Researcher: How does a small helical protein grip a surface where charged groups, polar loops and a few hydrophobic side chains sit side by side? That is the problem at this site on poly [ADP-ribose] polymerase from jawed vertebrates.

The target, possibly a single domain, is MQYEWAEDDFDLPAGLSRLGHDEPVSGRKYVMYHGTTRQNAEAILTSGFRQSADGMLGRGVYLSRDLKKASCYPIGHPESDRAVIKVSVDVGKVIAINRQNHPYQKTWHDLGYDTAWVPPNCGMVRSGLEEDCVWDPDRIQIINIINPRPAHAYGYK

The starting 63-residue minibinder is MEKSFEEELEEALEEIFNALYNIFAELFIKVFDKLFPGKSPKEKSKKRRPFLRLFAKIYEALK

Structure prediction before any mutation:
Amino acid sequence: MQYEWAEDDFDLPAGLSRLGHDEPVSGRKYVMYHGTTRQNAEAILTSGFRQSADGMLGRGVYLSRDLKKASCYPIGHPESDRAVIKVSVDVGKVIAINRQNHPYQKTWHDLGYDTAWVPPNCGMVRSGLEEDCVWDPDRIQIINIINPRPAHAYGYK
Amino acid sequence: MEKSFEEELEEALEEIFNALYNIFAELFIKVFDKLFPGKSPKEKSKKRRPFLRLFAKIYEALK
Repeated sequence: MQYEWAEDDFDLPAGLSRLGHDEPVSGRKYVMYHGTTRQNAEAILTSGFRQSADGMLGRGVYLSRDLKKASCYPIGHPESDRAVIKVSVDVGKVIAINRQNHPYQKTWHDLGYDTAWVPPNCGMVRSGLEEDCVWDPDRIQIINIINPRPAHAYGYK
Repeated sequence: MEKSFEEELEEALEEIFNALYNIFAELFIKVFDKLFPGKSPKEKSKKRRPFLRLFAKIYEALK
């Protein structure tokens, strides 16, 4: 079964940008995405984001820059069990963590940074894509939820 | 031809130093945070921040 992930209506509000593969500019707001289970997405819509206690960049909320990457999570769940939350992120002060064992890989927030990012193709992310971690959930505002829809073959019947 | 033995040695030593610094910082956080049960992650980060900033200054001076 093939699924499609489409953003139904999207005009960027004033002051909100897309990142592509670039370094986030400190102090700006960006569109990002969070892929999760439908159940967890409902919990997030009700209670807000919660920090992961640990991860590649330590404690924080891990976000994807594009819908396609986000739709691949969580790994090991069928696509029909997933949802993607589209968010606005106020990135604050940004640091690049560009290699494994970077001295600030897990301590960047203690040092005064609000968002850490892993550049693409630096050997840290297995997909070769970038990774972003926002420490404070209060910097994240939910725009909407995106659900998987069966692809065209399903719709003919 | 691309790198001398001396350049390779310096890079290896830097990698070891960075790994040791990372291990130290992570152990410090784990031990420090256990001394303050019941505090939020934000409160714990505030408490350890002066220490981690000092460690980072020492790291940069020795690097």

Modeller: All structures and binding outcomes here are computer predictions, not measurements. Each step alters the binder and is compared with the parent, the best design so far. Only favored replacements carry forward.

Researcher: What does N22D+E60D do?

Modeller: N22, in binder helix 1, grazes target N101, H102, P103 and Q105. E60, in helix 2, hydrogen-bonds to target Y104. The calculation strongly disfavors the pair and finds no reliable pose. The shorter D60 may miss its partner, or the loop may dislike a new charge.

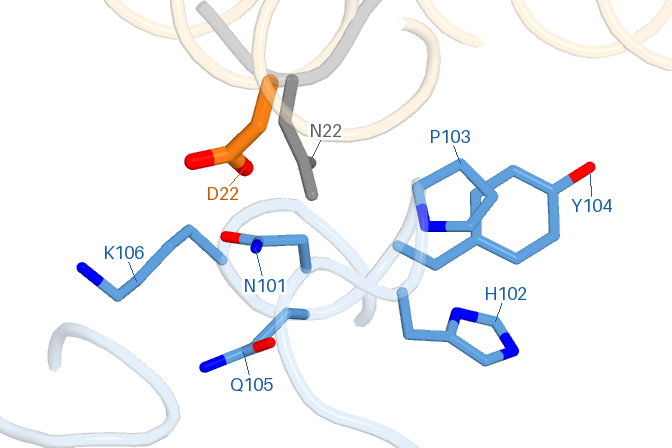
N22D beside target N101 to K106, with the old side chain gray, the new one orange and the target's residues blue. Only one of the repeated predictions is pictured each time, with dashes for its possible hydrogen bonds; some don't hold up in repeat predictions, and the text doesn't count them.

Researcher: And E26R+R48E?

Modeller: E26, in helix 1, rests against target K106, while R48, in helix 2, forms a salt bridge with target D110. This is expected to hurt badly, and the binder's placement becomes uncertain. Both reversals put like charges together, so repulsion is plausible.

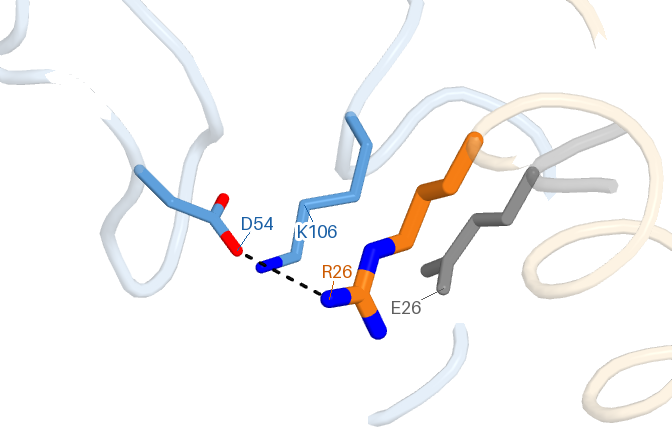
E26R with target D54 and K106.

Researcher: What about A25Y+R49K?

Modeller: A25, in helix 1, just reaches target T107. R49, in helix 2, lies against target D110 and hydrogen-bonds to the backbone there and at H109. The step is predicted to be very harmful. Y25 meets target T107 and binder K42 gains a salt bridge to target D138, but K49 touches D110 without the backbone bonds. Lysine may be a poor substitute for arginine's several donors, or tyrosine may be too bulky.

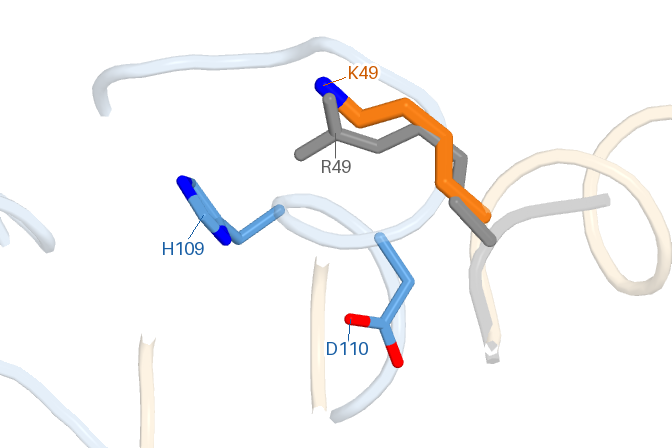
R49K with target H109 and D110.

Researcher: How does N18S+N22F fare?

Modeller: Both helix 1 asparagines only brush the target, N18 at R99 and N101, and N22 along the N101 to Q105 loop. The calculation favors this step, which becomes the parent. S18 hydrogen-bonds to target R99 and the N101 backbone, and F22 lies across target N101, Q105 and K106, although binder R49 loses its bond to target H109. A short donor and a broad ring probably fit this loop more closely, but their contributions cannot be separated.

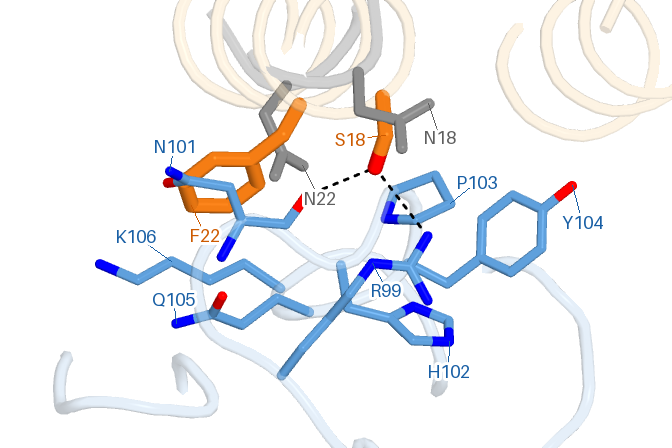
N18S+N22F with target R99 and N101 to K106.

Researcher: What happens with P41Q+R53N?

Modeller: In helix 2, P41 sits against target R59 and W135, and R53 now skims target D110, L111 and G112. The pair is predicted to be harmless but no better, so the parent stays. Q41 keeps both contacts and adds a hydrogen bond to target R59, while N53 remains peripheral. Binder K42 and R49 also gain polar contacts, so the contacts do not explain the tie.

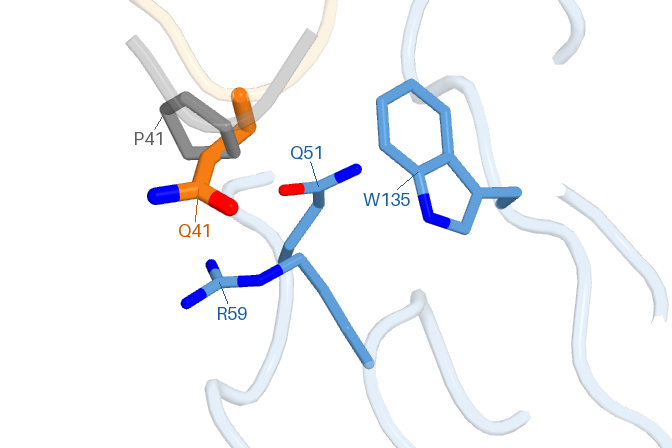
P41Q with target Q51, R59 and W135.

Researcher: And Y21F+R49M?

Modeller: Y21, in helix 1, leans on target P103 and Y104, while R49 only grazes target D110 in this parent. The step is heavily disfavored, with no dependable pose. Both replacements remove hydrogen-bonding groups, which may matter, though the parent's contacts hardly account for so large an effect.

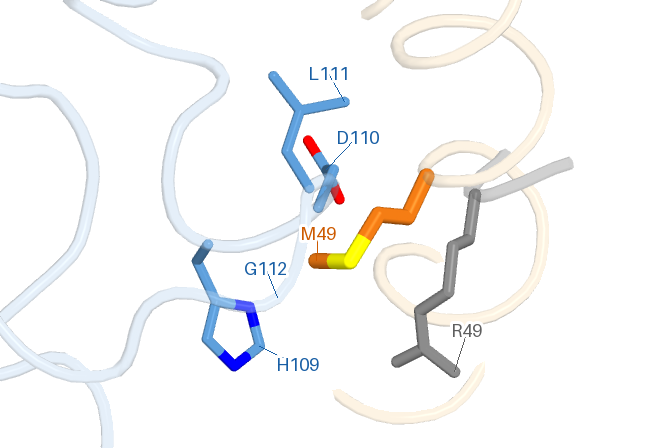
R49M near target H109 to G112, with the variant laid onto the parent's pose.

Researcher: What of Y21H+I29L?

Modeller: Y21 covers target P103 and Y104, and I29, further along helix 1, lightly touches target K106, T107 and D110. This is expected neither to help nor to hurt, and is not kept. H21 retains the P103 contact, and L29 is as loosely engaged as isoleucine. A smaller polar ring appears adequate at binder position 21.

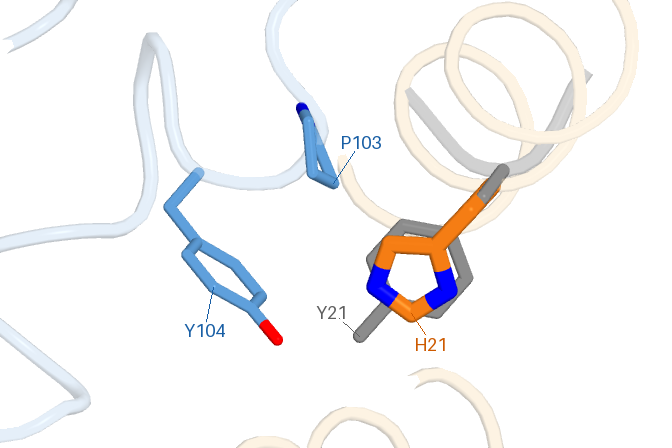
Y21H with target P103 and Y104.

Researcher: How about S18H+R53L?

Modeller: S18 bonds to target R99 and the N101 backbone, and R53 skims the target around L111. The pair is predicted to be harmful. L53 settles against target L111, and H18 rests on and bonds to target R99 but misses the N101 backbone. That loss may outweigh the added packing.

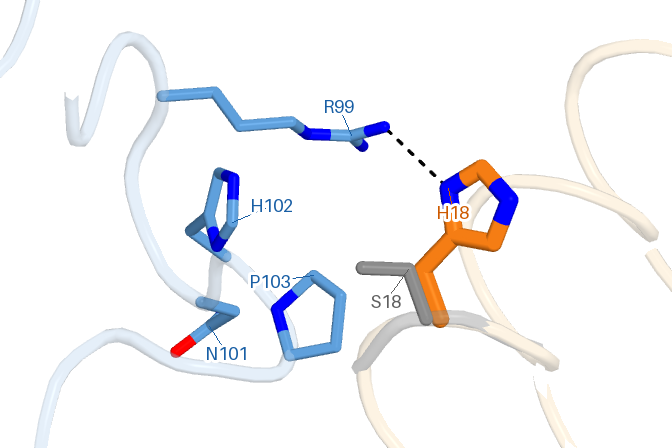
S18H with target R99, N101, H102 and P103.

Researcher: What does I29M+K44L do?

Modeller: I29 only brushes target K106, T107 and D110, and K44, in helix 2, has no lasting target contact. This is expected to help, and it becomes the parent. M29 lies against target K106 and T107, while L44 stays out of the interface. Methionine's longer, flexible chain probably reaches where isoleucine and leucine fall short, though L44 could contribute indirectly.

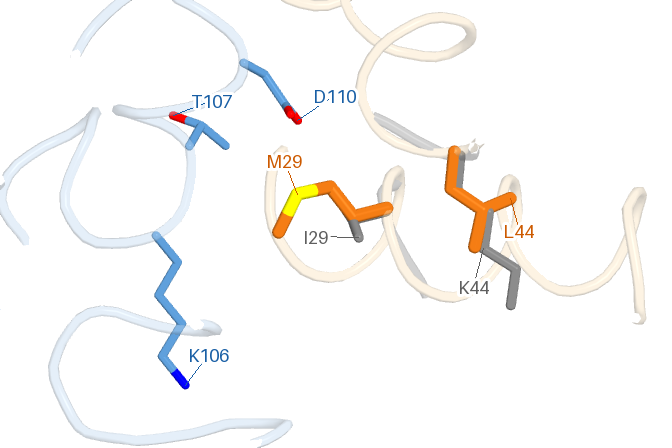
I29M+K44L with target K106, T107 and D110.

Researcher: And A25M+L54F?

Modeller: A25 grazes target T107, and L54, in helix 2, makes no consistent target contact. The calculation disfavors the pair. Neither new side chain engages more closely. Binder R48 loses its packing against target D110, while binder E26 is no longer near the like-charged target D54. Extra bulk may disturb how the helices sit.

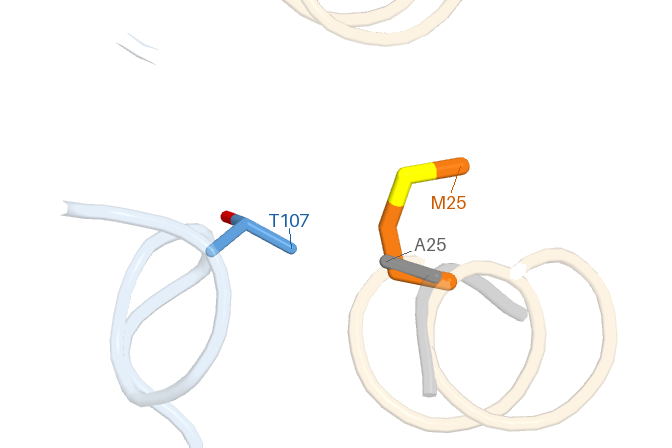
A25M with target T107.

Researcher: What about K42R+L52F?

Modeller: In helix 2, K42 rests on target W135, and L52 on target T107 and D110. The prediction is neutral, leaving the parent in place. Both replacements keep those contacts, and R42 adds a salt bridge to target D136. Such a bridge may gain little when water competes for the charges.

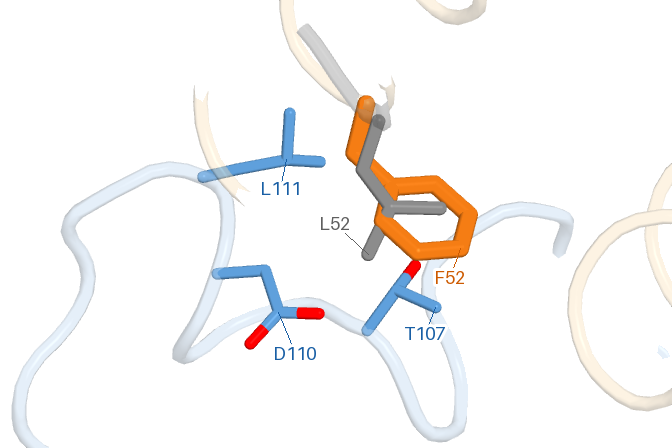
L52F with target T107, D110 and L111.

Researcher: How does F22Q+R48Y fare?

Modeller: F22 covers target N101, Q105 and K106, and R48 both lies against and pairs with target D110. The step is predicted to be severely harmful, and no trustworthy pose emerges. Losing the ring on the loop, the salt bridge, or both could be responsible.

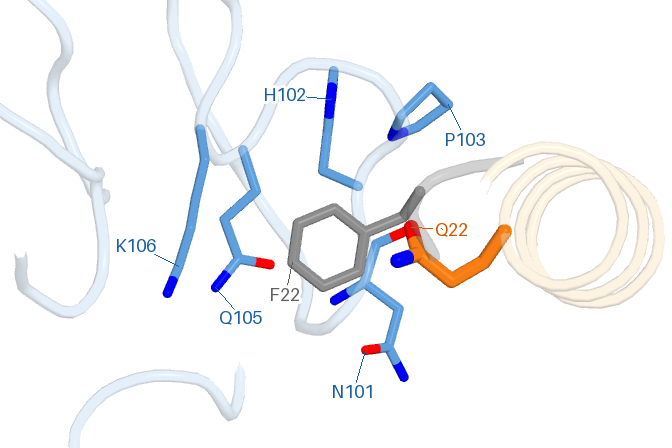
F22Q with target N101, H102, P103, Q105 and K106.

Researcher: And A25I+R48E?

Modeller: A25 is at the edge of target T107, and R48 pairs with target D110. This is strongly disfavored, again without a reliable pose. E48 would face another carboxylate, and beta-branched isoleucine suits a helix less well than alanine. Every step removing R48 is predicted to fare badly, which suggests it matters, although none changes it alone.

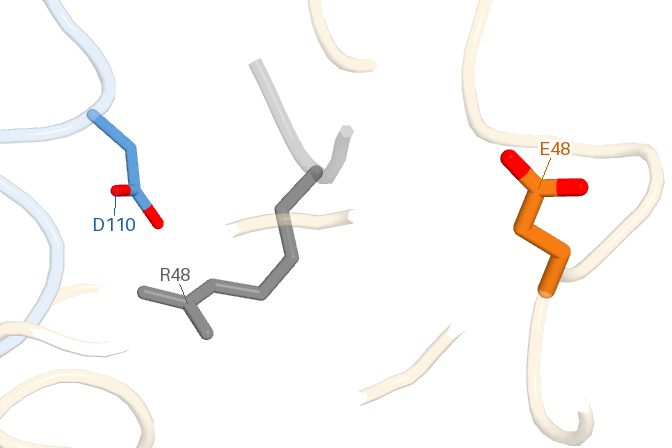
R48E near target D110, with the variant laid onto the parent's pose.

Researcher: What happens with S18H+F22L?

Modeller: S18 bonds to the backbone of target N101, and F22 spans target N101, Q105 and K106. The pair is expected to hurt. L22 keeps the same neighbors, H18 rests on and bonds to target R99, and binder E15 gains a salt bridge to that arginine. Histidine again gives up the backbone bond, a plausible shared cause, though leucine also offers less surface than phenylalanine.

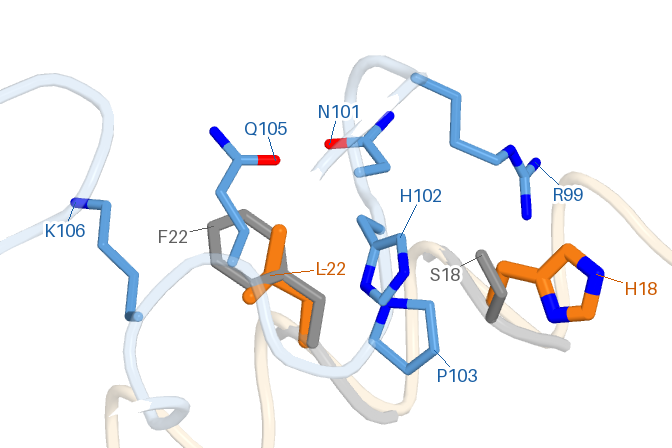
S18H+F22L with target R99, N101, Q105 and K106.

Researcher: How about E26D+L52F?

Modeller: E26 lies against target K106 and forms a salt bridge with it, but is also near target D54. L52 contacts target T107 and D110. The step is predicted to be harmless, without gain, and is not kept. D26 only grazes K106, while F52 also reaches target L111. Reduced repulsion or extra packing may offset the lost bridge.

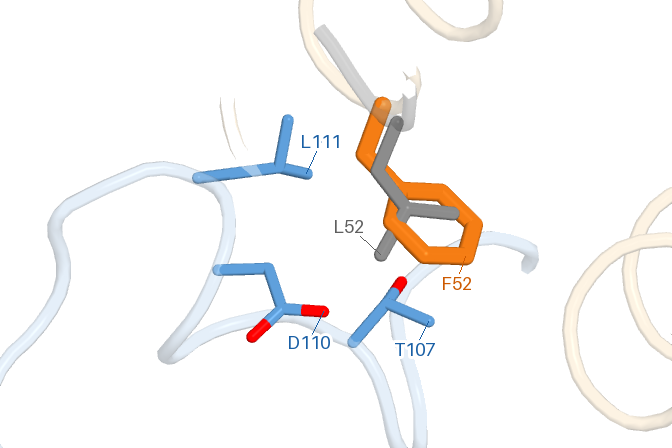
L52F beside target T107, D110 and L111.

Researcher: And A56K+E60A?

Modeller: In helix 2, A56 nestles against target Y104 and L111, and E60 hydrogen-bonds to that tyrosine. The calculation disfavors this by a wide margin. The pose shifts: K56 contacts target E42, A60 has no stable partner, and binder M29 leaves target K106. Lysine is probably too large and charged for alanine's spot, and the lost hydrogen bond may add to the cost.

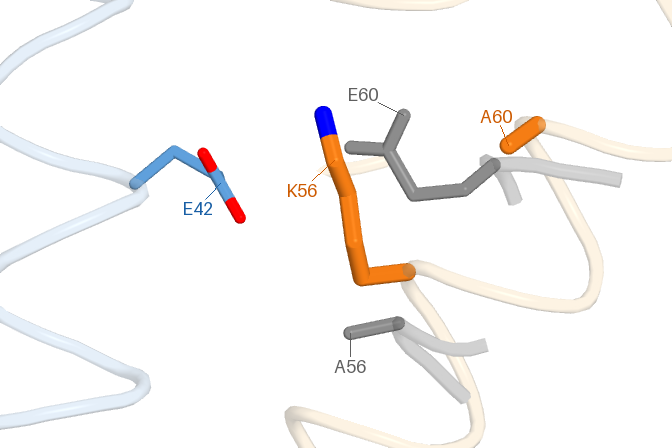
A56K+E60A with target E42, the old binder laid onto the new pose.

Researcher: Which design comes out best overall?

Modeller: The one carrying N18S+N22F+I29M+K44L, which is strongly favored over the start and has a confidently predicted interface.

Its sequence is MEKSFEEELEEALEEIFSALYFIFAELFMKVFDKLFPGKSPKELSKKRRPFLRLFAKIYEALK

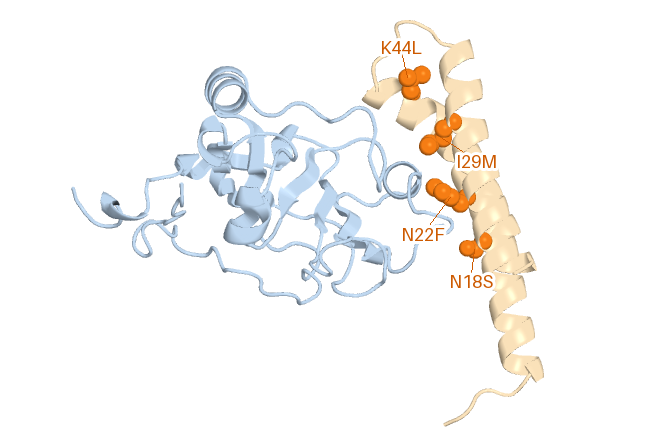
The whole final complex, target pale blue and binder pale orange, with side chains that differ from the start as orange spheres.

Researcher: So what does this target want from a binder?

Modeller: On helix 1, the predictions favor a small donor at 18 for the target's N101 backbone, a ring at 21 against target P103, an aromatic at 22 across target N101, Q105 and K106, and a long, flexible hydrophobic chain at 29 against target K106 and T107.

On helix 2, they favor surrounding target D110 with serine at 45, arginines at 48 and 49, and leucine or phenylalanine at 52. Target Y104 suits alanine at 56 and glutamate at 60. Binder positions 41 and 42, beside target W135, tolerate some variation.

They disfavor reversing the charges at binder 26 and 48, enlarging 25 or 56, putting histidine at 18, replacing R49 and shortening E60. Because replacements come in pairs, each preference is an inference, and added contacts alone do not ensure better predicted binding.